Mutating a minibinder against a Legionella Aha1-like domain

The target was the Activator of Hsp90 ATPase homologue 1/2-like C-terminal domain-containing protein from Legionella.

Target sequence: MSTISHDRIINASCATVFKALTTAQGLRSWFTRQIQGSGQLGTDWILSFEDHPSFDWKIVSIDNEKSVIWKCIEGPGHSQGTEARFQLKASSNSQCTLTISHQGWNKDDPKFARCVDIWRTLMQHLQVYCETGIASPVYH

Starting binder sequence: MIPPSPRLRRDLERQARIYRRRVAEAGLDPADPAVRDAWVEEMARIYKDAGPPSVAGHTYEDLVELFREYASQ

Predicted starting complex, target first:
Amino acid sequence: MSTISHDRIINASCATVFKALTTAQGLRSWFTRQIQGSGQLGTDWILSFEDHPSFDWKIVSIDNEKSVIWKCIEGPGHSQGTEARFQLKASSNSQCTLTISHQGWNKDDPKFARCVDIWRTLMQHLQVYCETGIASPVYH
Amino acid sequence: MIPPSPRLRRDLERQARIYRRRVAEAGLDPADPAVRDAWVEEMARIYKDAGPPSVAGHTYEDLVELFREYASQ
């Protein structure tokens, strides 16, 4: 099993980063404009895209301002059952270290390398949104 | 072919709505076979390449037929 992992030092509070990861308004600001879901534990995020299949991620764990875990219900290749784990560590009131770990991949999955690059891009857009308030979602 | 799952049906409906909106905004006719068939083939290729579980039981040709059906609604 393989893991996609990225770390980012974000010049914003962990409260700000957490809100960006856990609200529809937040996800629409860095991920895709087309988000459905309440953000509550046990419910799904439906991530939709123009000209691409929608993905479905169940929220399976929330620890306020410290972590969020999504389980893939519908995703690329053989990613069903993988988990995206977001961990937040406050360096100060205005700086948050975010780690994303997308765990459970078969390394031979033809979509693995592409998803490594996609997560890198997503984290860049998340960081810009959290630091500046400017929404630039990767997908529409 | 195998009937599309509820999840795939919702996605076909969503993509058909986007198609009709975009074509109208471009001043084109969504019923024009040249416009429709180009879109249908592109979408079938995209969905087959992405390969989520809801698509896995459908061939490229199945997806072409499904997208054509929903574009015509």
């Amino acid at each position: 099993m393989s893991t996609i992992s990225h770390d980012r030092i974000i010049n914003a509070s962990c409260a700000t980063v957490f809100k960006a990861l856990t609200t529809a308004q937040g996800l629409r600001s860095w991920f895709t404009r087309q988000i459905q879901g309440s953000g509550q534990l046990g419910t799904d995020w439906i991530l939709s895209f123009e000209d691409h299949p929608s993905f479905d991620w169940k929220i399976v764990s929330i620890d306020n301002e410290k972590s969020v875990i999504w389980k893939c219900i519908e995703g690329p290749g053989h990613s069903q059952g993988t988990e995206a784990r977001f961990q937040l560590k406050a360096s100060s009131n205005s700086q948050c270290t975010l780690t994303i770990s997308h765990q459970g991949w078969n390394k031979d999955d033809p979509k693995f390398a592409r998803c490594v690059d996609i997560w890198r891009t997503l984290m860049q857009h998340l960081q810009v949104y959290c630091e500046t308030g400017i929404a630039s979602p990767v997908y529409h | 072919m195998i009937p599309p799952s509820p999840r795939l049906r919702r996605d076909l409906e969503r993509q058909a709505r986007i198609y009709r909106r975009r074509v109208a905004e471009a001043g084109l006719d969504p019923a024009d076979p040249a416009v429709r068939d180009a879109w249908v083939e592109e979408m079938a290729r995209i969905y087959k390449d992405a390969g989520p579980p809801s698509v896995a039981g459908h061939t490229y040709e199945d997806l072409v037929e499904l997208f054509r059906e929903y574009a015509s609604q």

Every structure and outcome here was computed rather than measured, with effects on binding judged from how the interfaces of predicted complexes scored.

The first mutant combined R14→A, I18→L and R22→D in the binder's first helix and was a poorer predicted binder than the starting design. R14 had hydrogen-bonded to target S54 and the backbone of F49 and H52, whereas alanine only grazed target S48. L18 kept the packing against target E50 and added Q34, but D22 gave up salt bridges to target E50 and D51. Losing two arginines probably outweighed the new packing, though the effects could not be separated. The starting design remained the current lead.

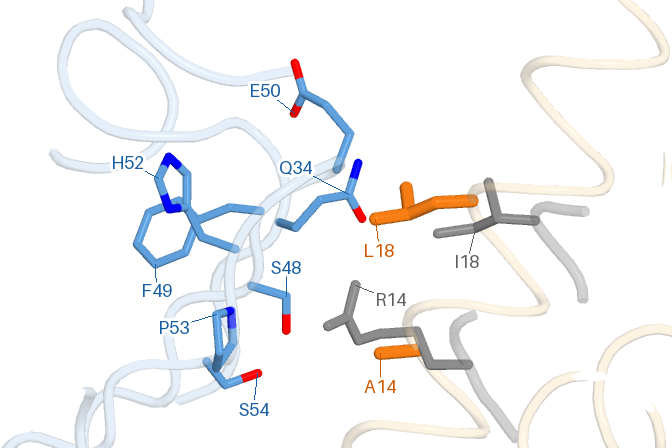
R14→A and I18→L near target Q34, S48, F49, E50, H52 and S54, with old side chains gray, new ones orange and target residues blue. Here and below, any dashes link polar atoms that lie close in one sampled model; the text follows the consensus of the predictions, so the two can differ.

R22→Q alone was strongly disfavored by the calculation, and the mutant could not be placed reliably on the target. Arginine had paired with the acidic target loop residues E50 and D51. Neutral glutamine cannot form salt bridges, suggesting that this positive charge helped anchor the helix.

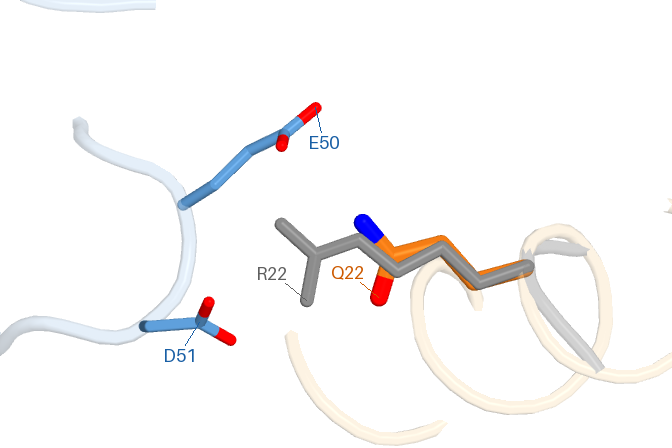
R22→Q laid onto the earlier design's pose, beside target E50 and D51.

With A50→R, in the binder's second helix, the modelled interface deteriorated sharply. Alanine had packed on target P53 and shared a backbone hydrogen bond with target G77. Arginine packed on target H52 and P53 but lost that bond and brought its charge near target K111, whose salt bridge with binder D49 disappeared. Repulsion between like charges was a plausible cause.

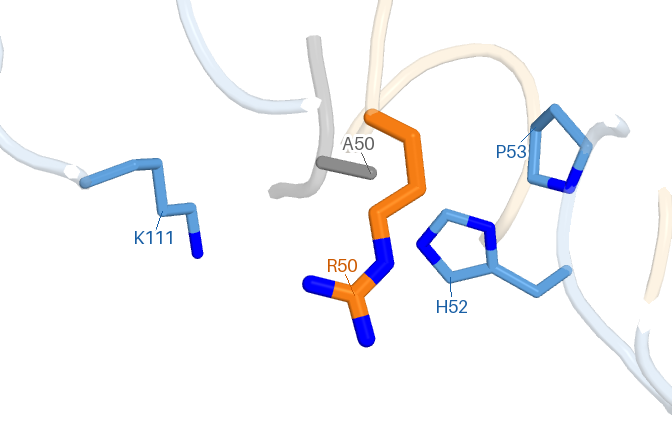
A50→R with target H52, P53 and K111.

The mutant carrying I18→H, Y47→T and P53→R was far inferior by the score. H18 still lay against target E50, and R53, in the binder's loop, added hydrogen bonds to target E74 and Q80. In the second helix, however, T47 retained only the packing on target P53, losing tyrosine's packing and backbone hydrogen bond at target H52. Removing the aromatic ring or the stiffening proline may have cost more than the new bonds returned.

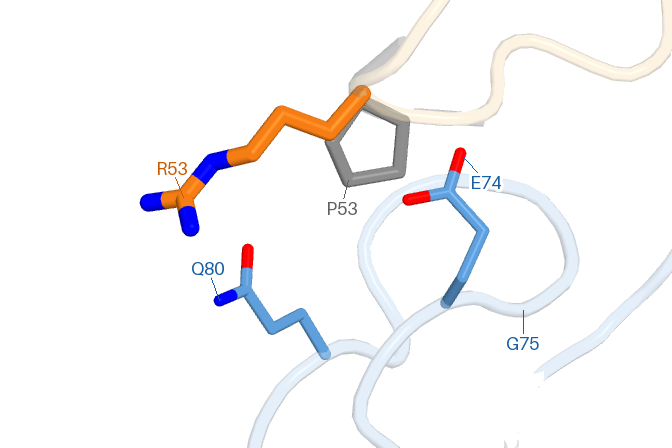
P53→R with target E74, G75 and Q80.

A50→M left the score essentially unchanged and was not carried forward. Like alanine, methionine packed on target P53 and kept the backbone bond to target G77. The position evidently had room for a longer, neutral side chain, which supported charge as the trouble with arginine.

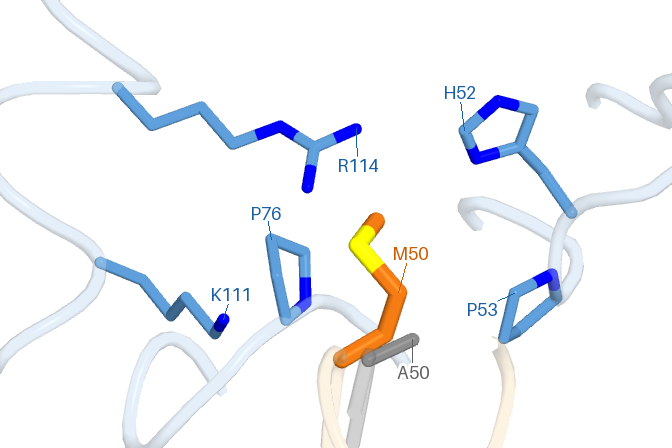
A50→M with target H52, P53, P76, K111 and R114.

I46→M, in the binder's second helix, made a poorer predicted binder. Isoleucine had rested against both target D51 and H52, while methionine reached only D51. The branched side chain probably fitted this loop more snugly than a flexible, linear one.

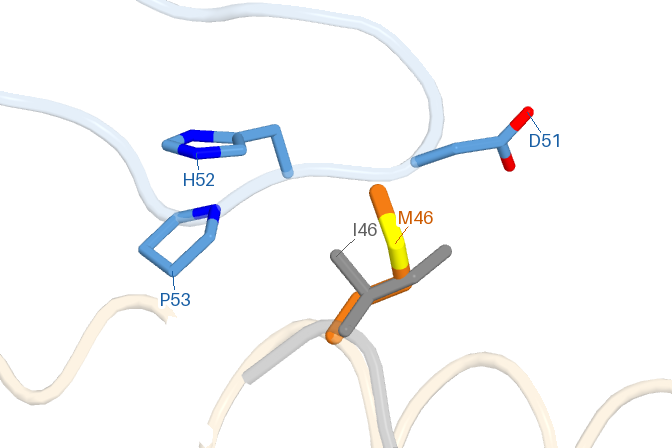
I46→M with target D51, H52 and P53.

The calculation heavily disfavored Q15→L. In the binder's first helix, the glutamine had hydrogen-bonded to the backbone of target F49, D51 and H52. Leucine merely packed against target E50. Lacking an amide, it probably left the loop's polar backbone groups without a partner.

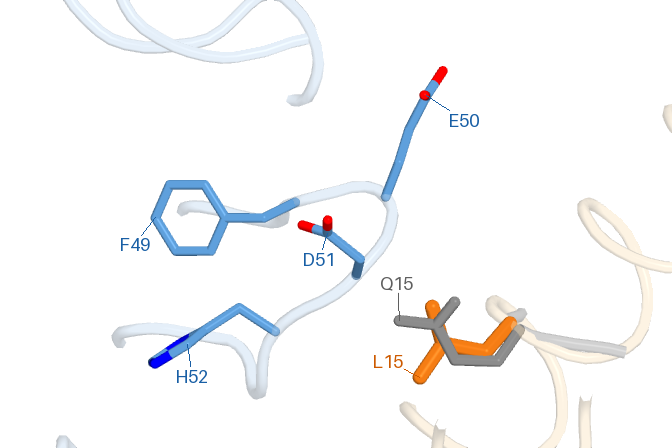
Q15→L with target F49, E50, D51 and H52.

R22→D, now on its own, was inferior by the score. The salt bridges to target E50 and D51 vanished, and aspartate made no lasting contact in their place. Together with the glutamine result, this pointed to the loss of arginine as the main cost. The contacts did not explain why an acid beside two acids fared less badly than glutamine.

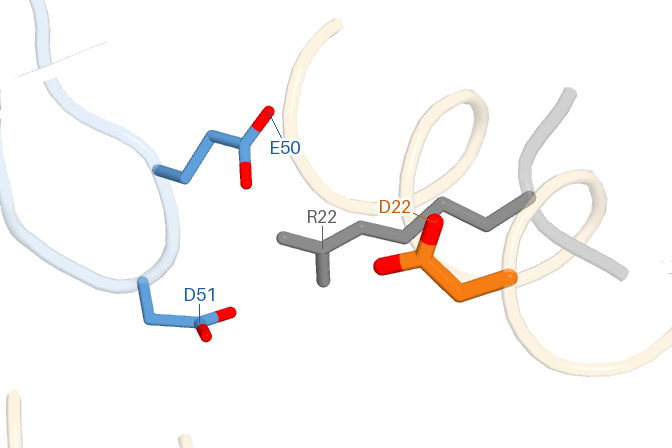
R22→D with target E50 and D51.

Combining D11→N, Q15→R and I18→V in the first helix gave a much poorer predicted binder, with no dependable binding position. D11 had hydrogen-bonded to target S54, Q15 to the neighboring loop backbone, and I18 had packed on target E50. Replacing Q15 was a reasonable suspect after the leucine result, but this mutant could not establish it.

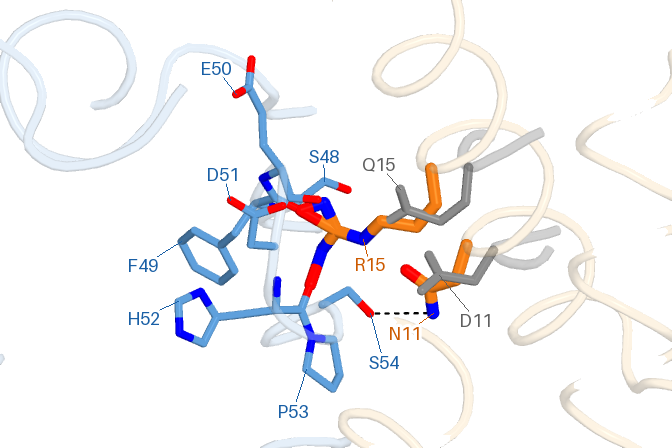
Q15→R and D11→N beside the target segment from S48 to S54.

The modelled interface deteriorated with D11→T. Aspartate had packed on target P53 and S54 and bonded to both the side chain and backbone of S54, which threonine hardly reached. Binder R14 also shifted from the backbone of target F49 and H52 toward target I46 and S48. Threonine's hydroxyl probably sat too close to its own helix to make aspartate's bonds.

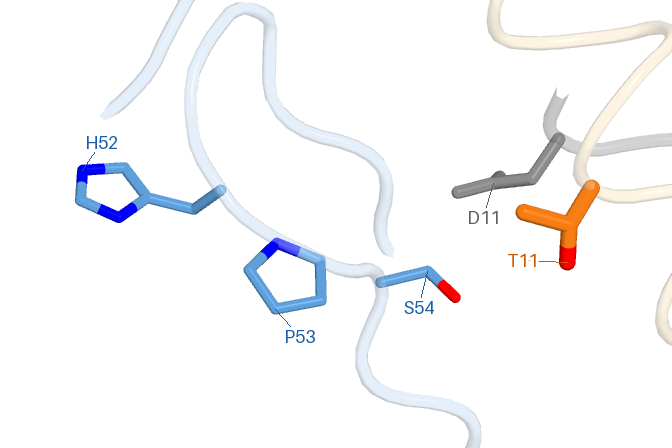
D11→T with target H52, P53 and S54.

S54→A, in the binder's loop, was disfavored by the calculation. The serine had held target E74 through both side-chain and backbone hydrogen bonds, whereas alanine only brushed it. The backbone bond from binder D49 to target K111 went too, suggesting that the hydroxyl helped seat this whole stretch.

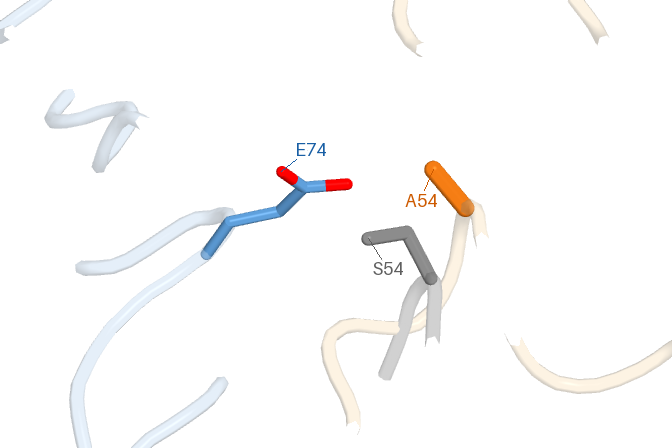
Binder S54→A with target E74.

I46→V, A50→L and P52→R together were far inferior by the score, and the predicted arrangement of the complex became uncertain. The original residues had covered target D51, H52, P53 and E74 and bonded to the backbone of G77. A shorter side chain at 46 or the loss of the loop proline could have disrupted this fit, but neither was isolated.

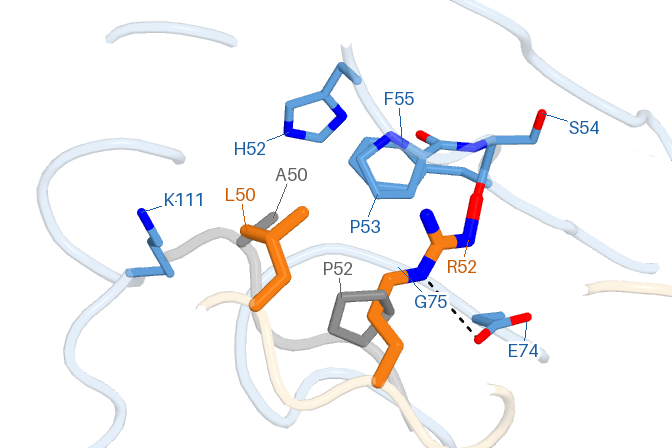
P52→R and A50→L with target H52, P53, S54, F55, E74, G75 and K111.

A mutant with Q15→L, M43→S and D49→S was a far poorer predicted binder and likewise lacked a trustworthy placement. Besides the Q15 amide, it removed the side chains that had packed on target D51 (M43) and formed a salt bridge with target K111 (D49). Since Q15→L had been very costly alone, little could be inferred about the two serines in the second helix.

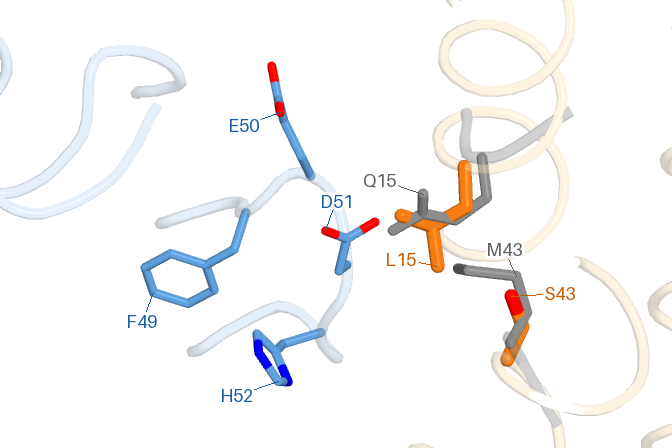
Q15→L and M43→S with target F49, E50, D51 and H52.

Under R21→S, A50→P and S54→A, the modelled interface deteriorated greatly. S21 lost arginine's salt bridge to target E50, P50 no longer held target P53 or G77, and A54 again scarcely met target E74. Binder D49 also released target K111. Proline lacks a backbone NH and may have distorted the end of the second helix, although only S54→A had been shown to hurt by itself.

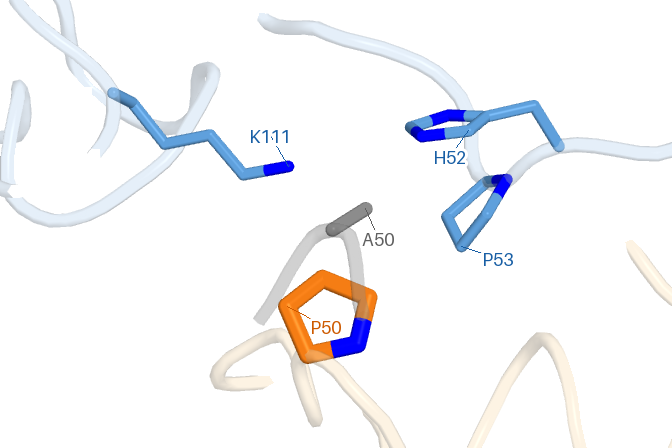
A50→P with target H52, P53 and K111.

The combination of D11→N, Y47→F and K48→L was superior by the score and became the current lead. N11 preserved both hydrogen bonds to target S54 without aspartate's charge. F47 kept the packing on target H52 and P53 while giving up tyrosine's bond to the H52 backbone, and binder position 48 had no persistent target contact before or after. Binder R10 gained a salt bridge to target D56, and R14 traded its bonds to target F49, H52 and S54 for one to S48. Less negative charge facing an acidic surface may have helped, but no single mutation could be credited.

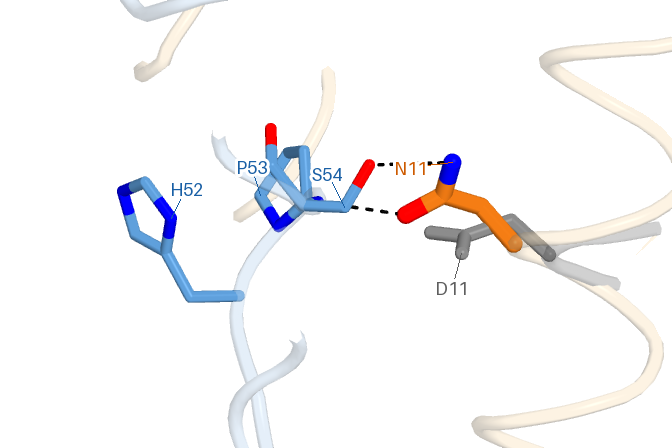
D11→N with target H52, P53 and S54.

Added to that lead, M43→I improved the modelled interface and was carried forward. Both side chains packed against target D51, but in the mutant binder W39 also hydrogen-bonded to D51, while binder A50 lost a contact with target H52. The more rigid isoleucine may have seated the second helix better against the loop.

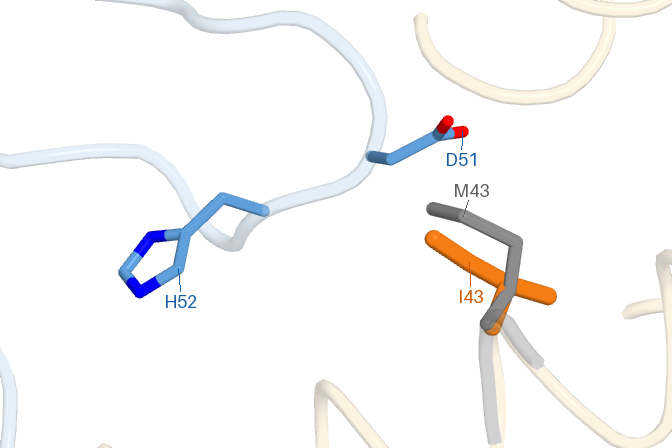
M43→I with target D51 and H52.

I18→T was favored by the calculation and joined the current lead. Threonine packed on target E50 as isoleucine had, and the bond from binder W39 to target D51 disappeared, so the contacts did not account for the gain. A small polar residue may simply have suited the charged surroundings better.

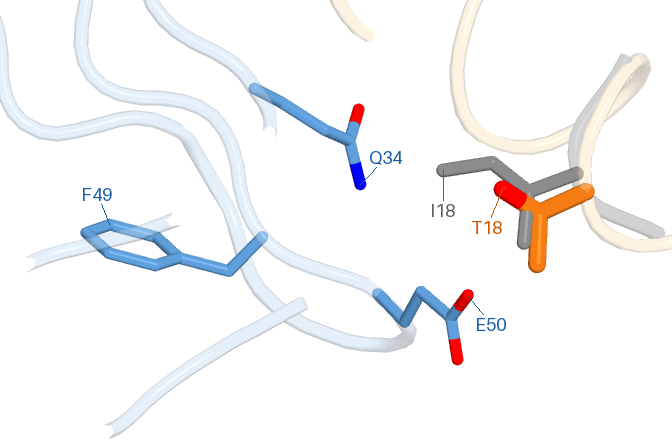
I18→T with target Q34, F49 and E50.

N11→T was much inferior by the score, leaving no credible placement on the target. Asparagine had bonded to the side chain and backbone of target S54. Threonine had now been disfavored in two backgrounds, consistent with a need for the reach of asparagine or aspartate.

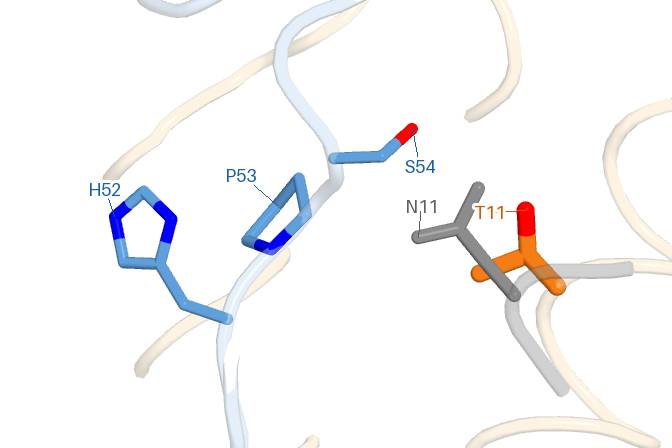
N11→T with target H52, P53 and S54.

F47→P produced a far poorer predicted binder whose position on the target was unresolved. It removed the ring that had packed on target H52 and P53 and put a proline inside the second helix. Lost packing and a bent helix could both have contributed.

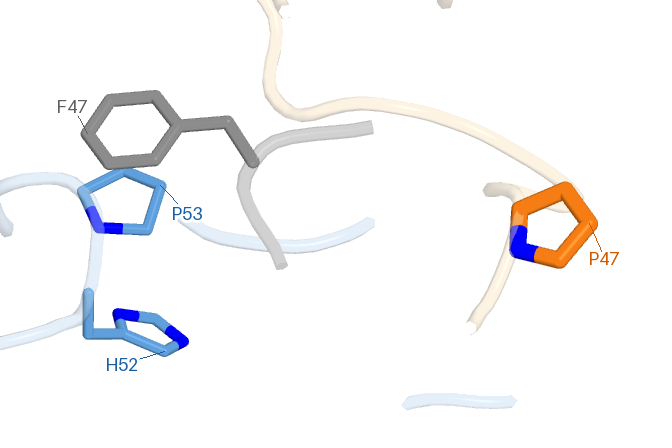
F47→P laid onto the earlier design's pose, beside target H52 and P53.

The best design overall carried D11→N, I18→T, M43→I, Y47→F and K48→L. It was a far better predicted binder than the starting design, and its interface was modelled with confidence.

Final binder sequence: MIPPSPRLRRNLERQARTYRRRVAEAGLDPADPAVRDAWVEEIARIFLDAGPPSVAGHTYEDLVELFREYASQ

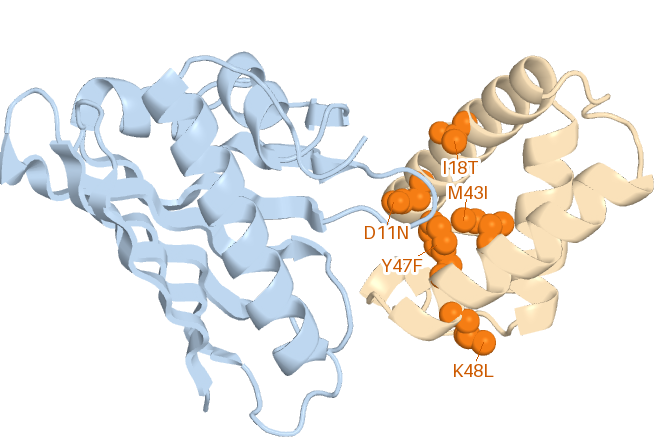
The whole final complex, with the target pale blue, the binder pale orange and side chains that differ from the start as orange spheres.

The predictions favored a binder that gripped the target's F49–S54 loop with two helices. On the first helix, they favored Q15 for bonding to the loop backbone, asparagine or aspartate at 11 for target S54, R22 for target E50 and D51, and a small polar threonine at 18. Binder R7 and R10 paired with target D56, R21 with E50, and R14 bonded to Q34, Q36 and S48, although none of these arginines was tested alone.

On the second helix, the calculations preferred isoleucine at 43 and 46 against target D51 and H52, an aromatic ring at 47 over target H52 and P53, and neutral alanine or methionine at 50. Binder D49 paired with target K111, and the binder's loop did better with the S54 hydroxyl on target E74. The changes to avoid, by these predictions, were leucine at 15, threonine at 11, loss of the arginine at 22, a positive charge at 50 near target K111, and proline within the second helix.